The starting design was an antibody Fv modelled against a helical surface of a DUF47 family protein from Bacillus, with VH supplying nearly all of the interface. Every structure and effect described here was predicted, and none was measured.

Target sequence: MDDVVKMNQFLESDLRMAIVEVICIEELARMLVRAVHEGDSERAENAIRDIRKSHNELNRLRENKRKFSDAMKIMEQSQSLTELIEKLERMF

Starting design: VH: QVQLVQSGAEVKKPGASVKVSCKASGYNSASPLVNWVRQAPGQGLEWMGDIIIGTGDPQYDKKFQGRVTMTRDTSISTAYMELSRLRSDDTAVYYCARPTGTLSIRYGMDVWGQGTTVTVSS VL: DIQMTQSPSFLSASVGDRVTITCRASQGIKSPLAWYQQKPEKAPKRLIYATSNLDSGVPSRFSGSGSGTEFTLTISSLQPEDFATYYCQQSYSSPWTFGQGTKLEIK

Co-folded model of the target and the binder:
Amino acid sequence: MDDVVKMNQFLESDLRMAIVEVICIEELARMLVRAVHEGDSERAENAIRDIRKSHNELNRLRENKRKFSDAMKIMEQSQSLTELIEKLERMF
Amino acid sequence: QVQLVQSGAEVKKPGASVKVSCKASGYNSASPLVNWVRQAPGQGLEWMGDIIIGTGDPQYDKKFQGRVTMTRDTSISTAYMELSRLRSDDTAVYYCARPTGTLSIRYGMDVWGQGTTVTVSS
Amino acid sequence: DIQMTQSPSFLSASVGDRVTITCRASQGIKSPLAWYQQKPEKAPKRLIYATSNLDSGVPSRFSGSGSGTEFTLTISSLQPEDFATYYCQQSYSSPWTFGQGTKLEIK
């Protein structure tokens, strides 16, 4: 399972969804190759579009990790509850 | 085209278990997810859980956690849903469903099995 | 969990009417919102995915829109075959919850 997706890209809570999107891309790539061999331009275009959608979802999940890392850094640097709240509000 | 064929109707007593099968057939039978959805008589659709076919990793709605087990056998393209400790309010039509065009749940489910009626009565 | 609330729960309309069904999420979701049509004793049929994309073979009188917490399914000119129950489903965050349904009946 861990070999399918690198551990450090995603939050633990997002890992299952990331694995699903990677599996989707793998299957769509096979479908794309089959569609090309069969000369089925419509199925090939649909597969390309869907690969883009899965890739975009993976980017969204990576962004969740980045936001969390930034929030943790702010928590470590903040000296009061008031300062923490103000910094986190600017992030979201 | 992909088709999902489910096992036949079941009549069970309270406290028993039921295991429903869902076999994928036809061209392009690949999909990473199989979902299970039930519908009690006269009621709406209720998502129960899904399973990643490639890994066998299930996730369940917390309402069914501890009573439901979702599995698959990739050698025969079949997914299973088992619900234990049945009670009368488990009487429903149980559907398996999966996406085909995107292979991802984020676009919903465009292929549905015919449904399996499970009746729980004393 | 994200709760999906449809309104209205029941809708009575005539052929030719414009109908709108609303689905409200208990928290913000993005585009992963699907609409299904279900006729008696049949499995649901997906009409719309990702908020506004029509499935192949679905008549153009059906349309979807929305963002955030408010989503709509619109039928621009109701036909006899459109009398059914309609469900929304979010797939932004598990569990992939359905709305409670909207039964569209003939007036």
């Amino acid at each position: 399972m861990d070999d399918v997706v690198k551990m450090n890209q995603f939050l633990e809570s997002d890992l299952r969804m990331a694995i699903v999107e990677v599996i989707c891309i793998e299957e769509l790539a096979r479908m794309l190759v089959r569609a090309v061999h069969e000369g089925d331009s419509e199925r090939a275009e649909n597969a390309i579009r869907d690969i883009r959608k899965s890739h975009n979802e993976l980017n969204r999940l990576r962004e969740n990790k980045r936001k969390f890392s930034d929030a943790m850094k702010i928590m470590e640097q903040s000296q009061s509850l008031t300062e923490l709240i103000e910094k986190l509000e600017r992030m979201f | 085209q992909v088709q999902l064929v489910q096992s036949g109707a079941e009549v069970k007593k309270p406290g028993a278990s039921v295991k429903v099968s869902c076999k994928a057939s036809g061209y392009n039978s690949a999909s990473p997810l199989v979902n299970w959805v039930r519908q009690a008589p006269g009621q709406g659709l209720e998502w129960m859980g899904d399973i990643i076919i490639g890994t066998g990793d299930p996730q369940y709605d917390k309402k069914f956690q501890g009573r439901v087990t979702m599995t698959r056998d990739t050698s025969i393209s079949t997914a299973y849903m088992e619900l234990s400790r049945l009670r009368s309010d488990d009487t429903a039509v149980y559907y398996c469903a999966r996406p085909t065009g995107t292979l991802s749940i984020r676009y919903g489910m465009d292929v549905w099995g015919q449904g399996t009626t499970v009746t729980v009565s004393s | 969990d994200i709760q999906m609330t449809q309104s209205p729960s029941f809708l009575s309309a005539s052929v030719g009417d414009r109908v709108t069904i609303t689905c409200r999420a208990s928290q913000g979701i993005k585009s992963p919102l699907a609409w299904y049509q279900q006729k008696p004793e049949k499995a649901p049929k997906r009409l719309i995915y990702a908020t506004s994309n029509l499935d192949s073979g679905v008549p153009s009188r059906f349309s979807g829109s929305g963002s955030g917490t408010e989503f709509t399914l619109t039928i621009s000119s109701l036909q006899p075959e459109d009398f059914a129950t309609y469900y929304c489903q979010q797939s932004y965050s598990s569990p992939w919850t359905f709305g409670q349904g909207t039964k569209l009946e003939i007036k």

Residues are numbered sequentially along each chain, and those of the binder are marked VH or VL. In CDR-H2, VH D50, I52, D57 and Q59 surrounded target R16, while CDR-H1 lay against target V20, I23, C24 and E27. CDR-H3 reached target E21, L28, D50, K53 and E57, and VL W96 rested on target M17. This design was the first template, the name used for the best design at each stage.

The first variant, VH D50Q, replaced an aspartate that formed a salt bridge with target R16. It was predicted to be severely deleterious. No reliable pose emerged, suggesting that a neutral amide could not stand in for the negative charge beside this arginine.

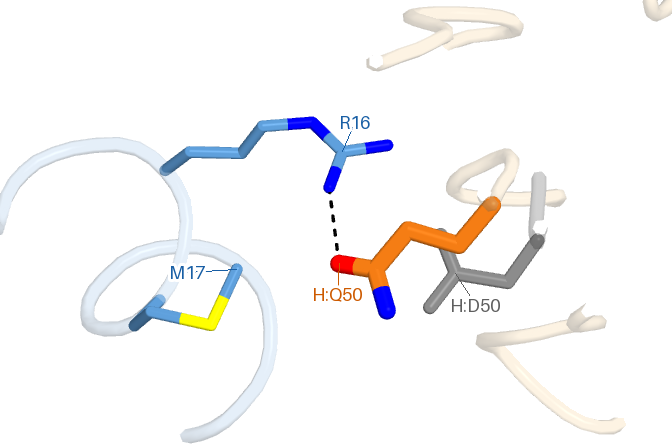
VH D50Q near target R16 and M17, with the old side chain gray, the new one orange and target residues blue. Dashes in these pictures mark polar contacts in a single prediction; the text goes by what most predictions agree on, which may be fewer bonds.

VH P99G altered a CDR-H3 proline that had no persistent target contact. The mutation was predicted to be neutral and was not kept. Glycine also stayed clear of the target, while VH I105 gained contact with target M17 and VH P32 lost it with target I23.

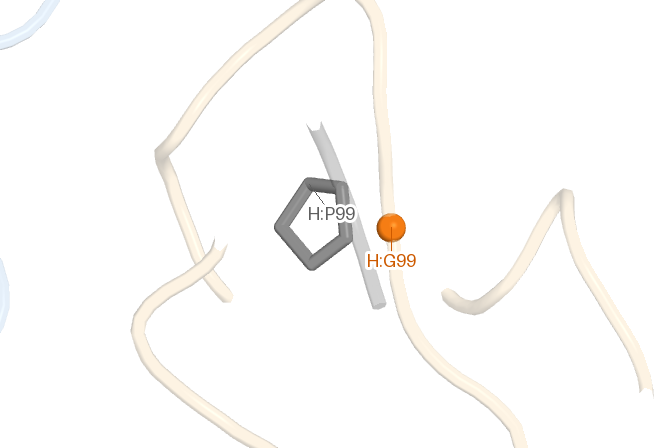
VH P99G, with no target residue near enough to be drawn.

VH G54Q added a side chain to a CDR-H2 position that had not steadily engaged the target. This variant outperformed the template in silico and replaced it. The glutamine lay against target I23, probably covering that hydrophobic side chain with its methylene groups.

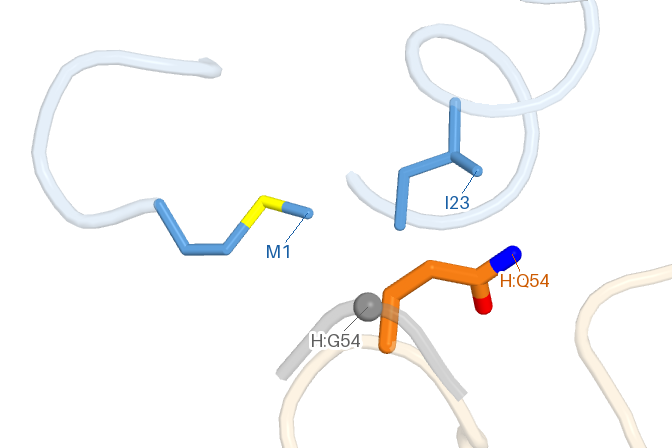
VH G54Q near target M1 and I23.

VH I52E and Q59W changed two neighbours of target R16, of which the isoleucine also touched target V20. The pair scored far below the template and could not be placed with confidence. A carboxylate against valine or a bulky indole beside the arginine could each have been responsible.

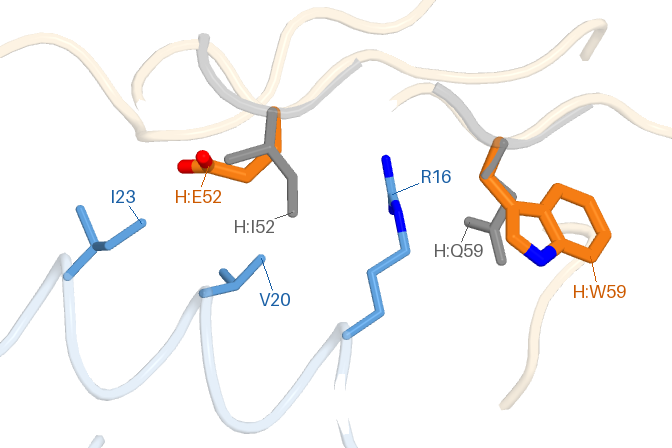
VH I52E and Q59W laid onto the template's pose, with target R16, V20 and I23.

VH Q54G and I105S removed side chains resting on target I23 and M17, respectively. The variant underperformed in silico. Glycine lost its contact and serine only grazed the methionine. Since VH Q54G undid an earlier gain, the serine's own cost remained uncertain.

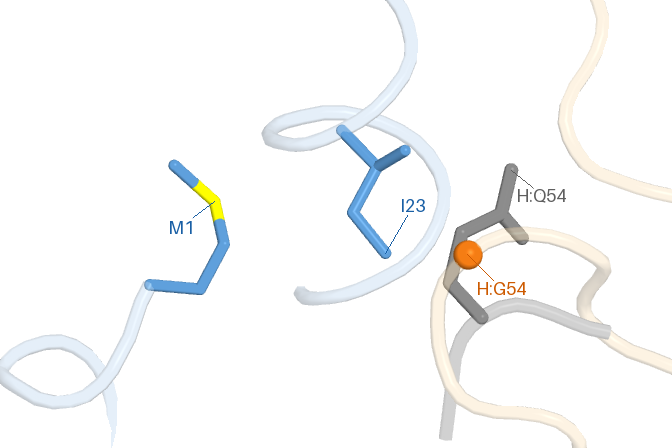
VH Q54G near target M1 and I23.

VH Q54W, at the same contact with target I23, was paired with VH R106D, whose arginine had formed a salt bridge with target E57 near target R60. The combination was predicted to be highly damaging, and its pose was unresolved. Repulsion between aspartate and target E57 was a plausible cause, although the tryptophan may have contributed.

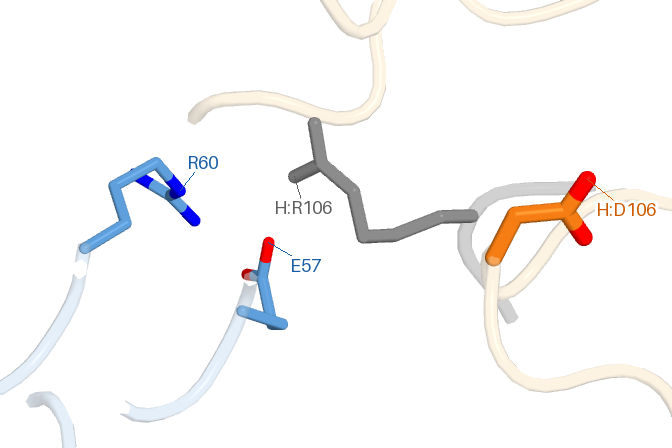
VH R106D near target E57 and R60.

VH L103S shortened a CDR-H3 leucine lying against target D50. It was predicted to be tolerated, and the template stood. Serine made no lasting contact, implying that the pairing of leucine with an acidic residue had been worth little.

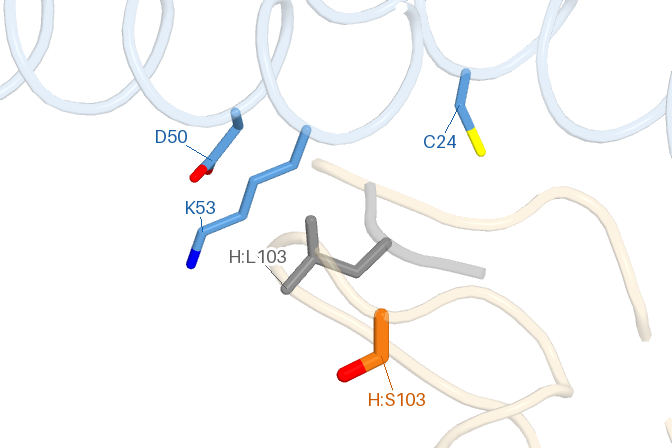
VH L103S near target C24, D50 and K53.

The adjacent mutation, VH T102P, replaced a threonine touching target L28. It was predicted to be beneficial and was carried forward. Proline nestled among target C24, E27, L28 and M31, where its ring may have suited the largely nonpolar surface while stiffening the loop.

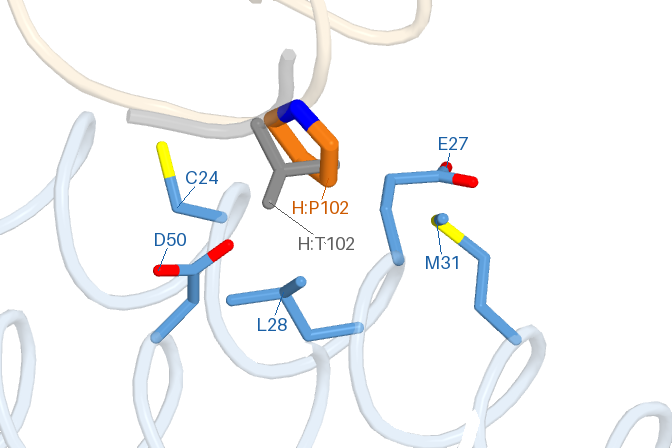
VH T102P near target C24, E27, L28, M31 and D50.

VH Q59D placed an acid where glutamine had leaned on target R16. The variant scored about level with the template and was set aside. Aspartate kept the contact without forming a salt bridge, perhaps because VH D50 and D57 already paired with the arginine.

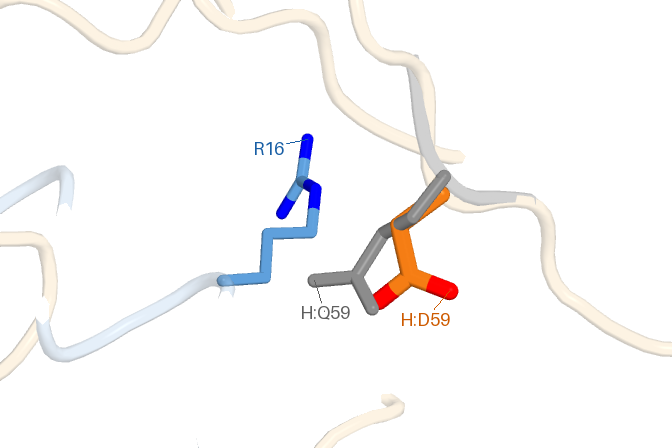
VH Q59D beside target R16.

In CDR-L1, VL K30V removed a lysine near target K67, and VL P32Y replaced a proline with no steady target contact. Together they scored above the template, and both were adopted. Valine stayed off the target, whereas tyrosine hydrogen-bonded to target E57 and R60 and packed against the latter. Either these contacts or relief of charge repulsion could have explained the gain.

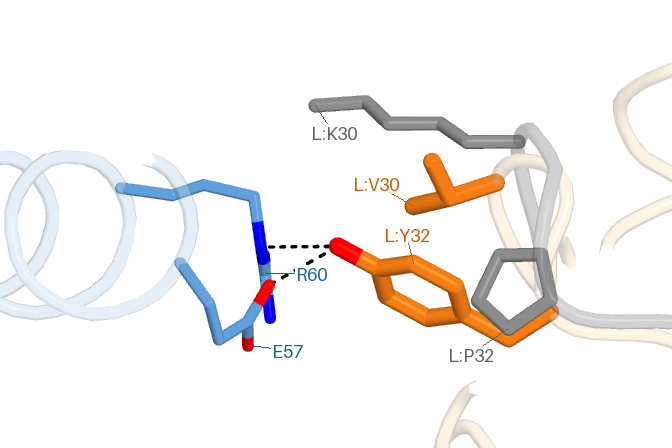
VL P32Y and K30V, with target E57 and R60.

VH L103D and Y107F altered residues contacting target D50 and K53, respectively. This variant underperformed by a wide margin in silico. The pose shifted: aspartate met target K53, phenylalanine brushed target R60, and VH P102 left target E27 and L28. Because serine had been tolerated at VH 103, a new negative charge near target D50 was a likelier problem than loss of leucine, though the missing tyrosine hydroxyl could also have mattered.

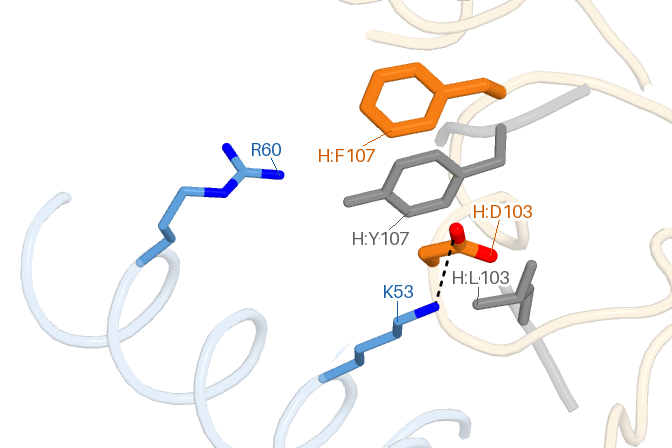
VH L103D and Y107F near target K53 and R60, with the template laid onto the new pose.

VH P102I and S104L exchanged the proline amid target C24, E27, L28 and M31 and a serine hydrogen-bonded to target E21. The pair was predicted to be deleterious. Isoleucine held no steady contact, and leucine met target K53, which VH Y107 no longer touched. Loss of either the proline's packing or the hydrogen bond may have been the cause.

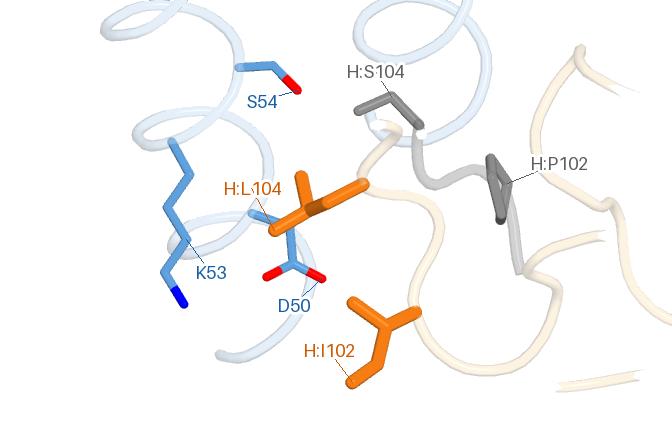
VH P102I and S104L near target D50, K53 and S54, with the template laid onto the new pose.

VH Y107Q removed the aromatic ring lying on target K53. The change was predicted to be neutral and was not retained. Glutamine scarcely reached the lysine, so close packing there appeared dispensable.

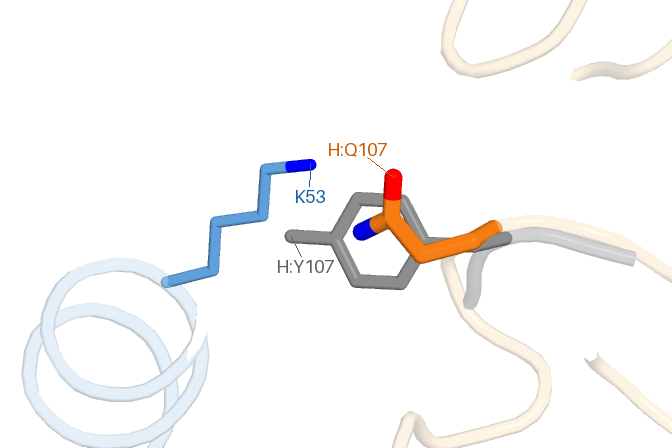
VH Y107Q beside target K53.

VH A30V enlarged an alanine against target E27, while VH T55I replaced a threonine that skimmed target I23. Predicted to be advantageous, this variant became the template. Valine kept the contact with target E27, and isoleucine lightly touched target I19. CDR-H3 also resettled, with VH L103 taking over target C24 and L28 as VH P102 moved to target D50. Better nonpolar packing may have helped, but neither mutation could be credited alone.

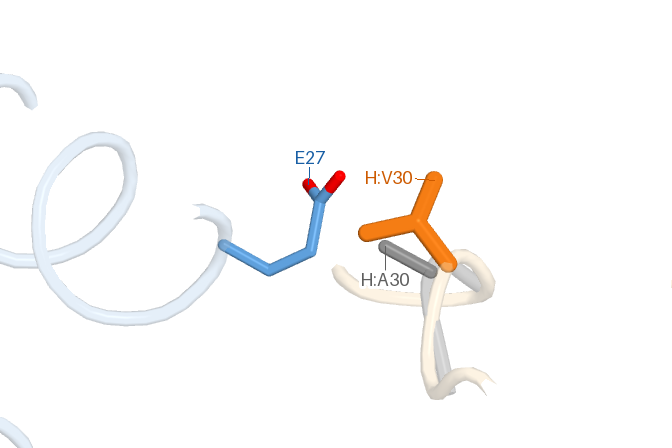
VH A30V beside target E27.

VL Y32T replaced the tyrosine hydrogen-bonded to target E57 and R60. It was predicted to be tolerated, and the template kept its tyrosine. Threonine made no stable contact, suggesting that the earlier CDR-L1 gain owed less to those bonds than to removal of VL K30 or P32.

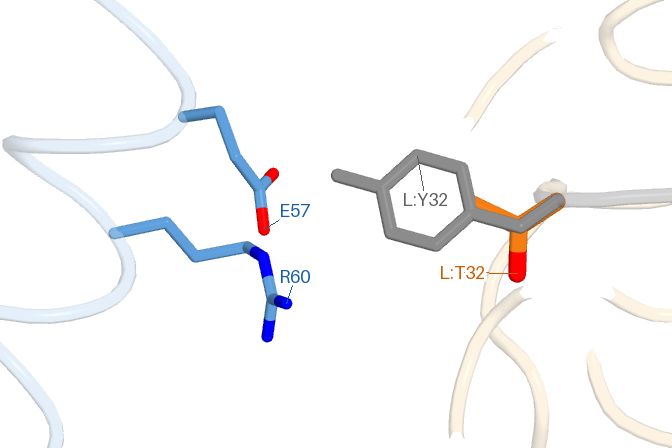
VL Y32T near target E57 and R60.

VH S104Y substituted an aromatic ring for the serine bonded to target E21. The variant scored far below the template. Tyrosine lay against target K53 instead, and VH L103 lost target C24 and L28. The site apparently needed a small side chain with a hydroxyl close to the backbone.

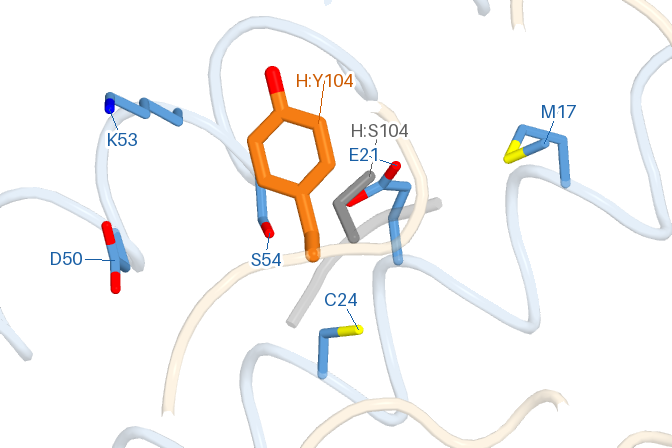
VH S104Y among target M17, E21, C24, D50, K53 and S54.

VH D57Y and S104F replaced an aspartate that held target R16 through a salt bridge and a backbone hydrogen bond, along with the serine at target E21. The pair was predicted to be strongly damaging. Tyrosine preserved only the backbone bond, and phenylalanine found no steady partner. Bulk at VH 104 might have sufficed for the decline, leaving the cost of the lost salt bridge unknown.

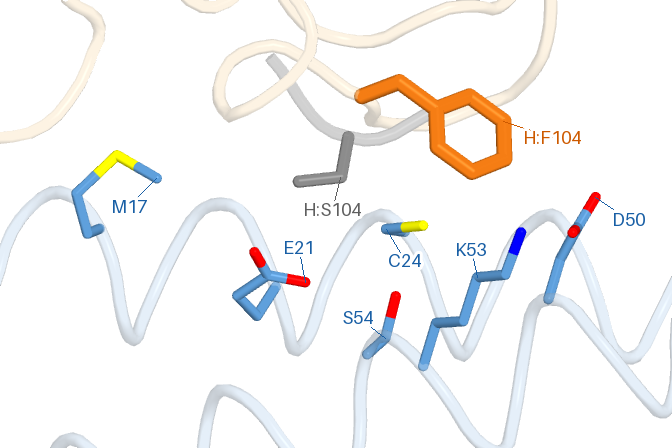
VH S104F among target M17, E21, C24, D50, K53 and S54.

The best design overall carried VH A30V, G54Q, T55I and T102P with VL K30V and P32Y. It far outperformed the starting design in silico, and its interface was modelled with confidence.

Final design: VH: QVQLVQSGAEVKKPGASVKVSCKASGYNSVSPLVNWVRQAPGQGLEWMGDIIIQIGDPQYDKKFQGRVTMTRDTSISTAYMELSRLRSDDTAVYYCARPTGPLSIRYGMDVWGQGTTVTVSS VL: DIQMTQSPSFLSASVGDRVTITCRASQGIVSYLAWYQQKPEKAPKRLIYATSNLDSGVPSRFSGSGSGTEFTLTISSLQPEDFATYYCQQSYSSPWTFGQGTKLEIK

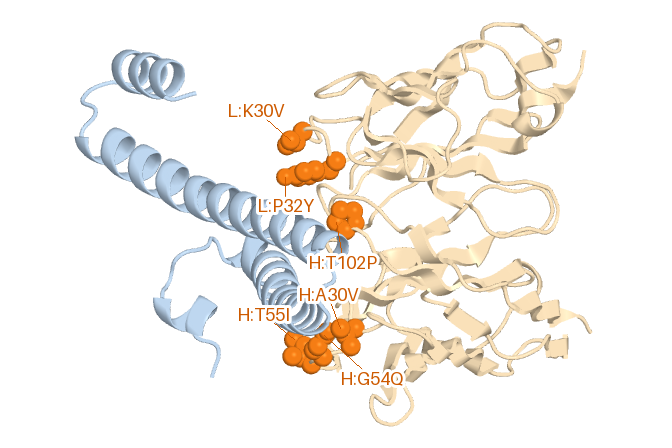
The final complex, with the target pale blue, the binder pale orange and side chains that differ from the start as orange spheres.

Taken together, the predictions favored an acidic partner for target R16, most clearly VH D50, and a small hydrogen-bonding residue at VH 104 facing target E21. They also favored glutamine over glycine at VH 54, against target I23, and proline at VH 102. Support for hydrophobic VH I52 on target V20, acidic VH D57 at target R16 and basic VH R106 at target E57 came only from paired mutations, as did that for nonpolar side chains at VH 30, VH 55 and VL 30. VH 59, 99, 103 and 107 and VL 32 each accepted a substitution with little effect. The predictions argued against neutralizing VH D50 or adding bulk at VH 104 and, less certainly, against acids at VH 52, 103 or 106.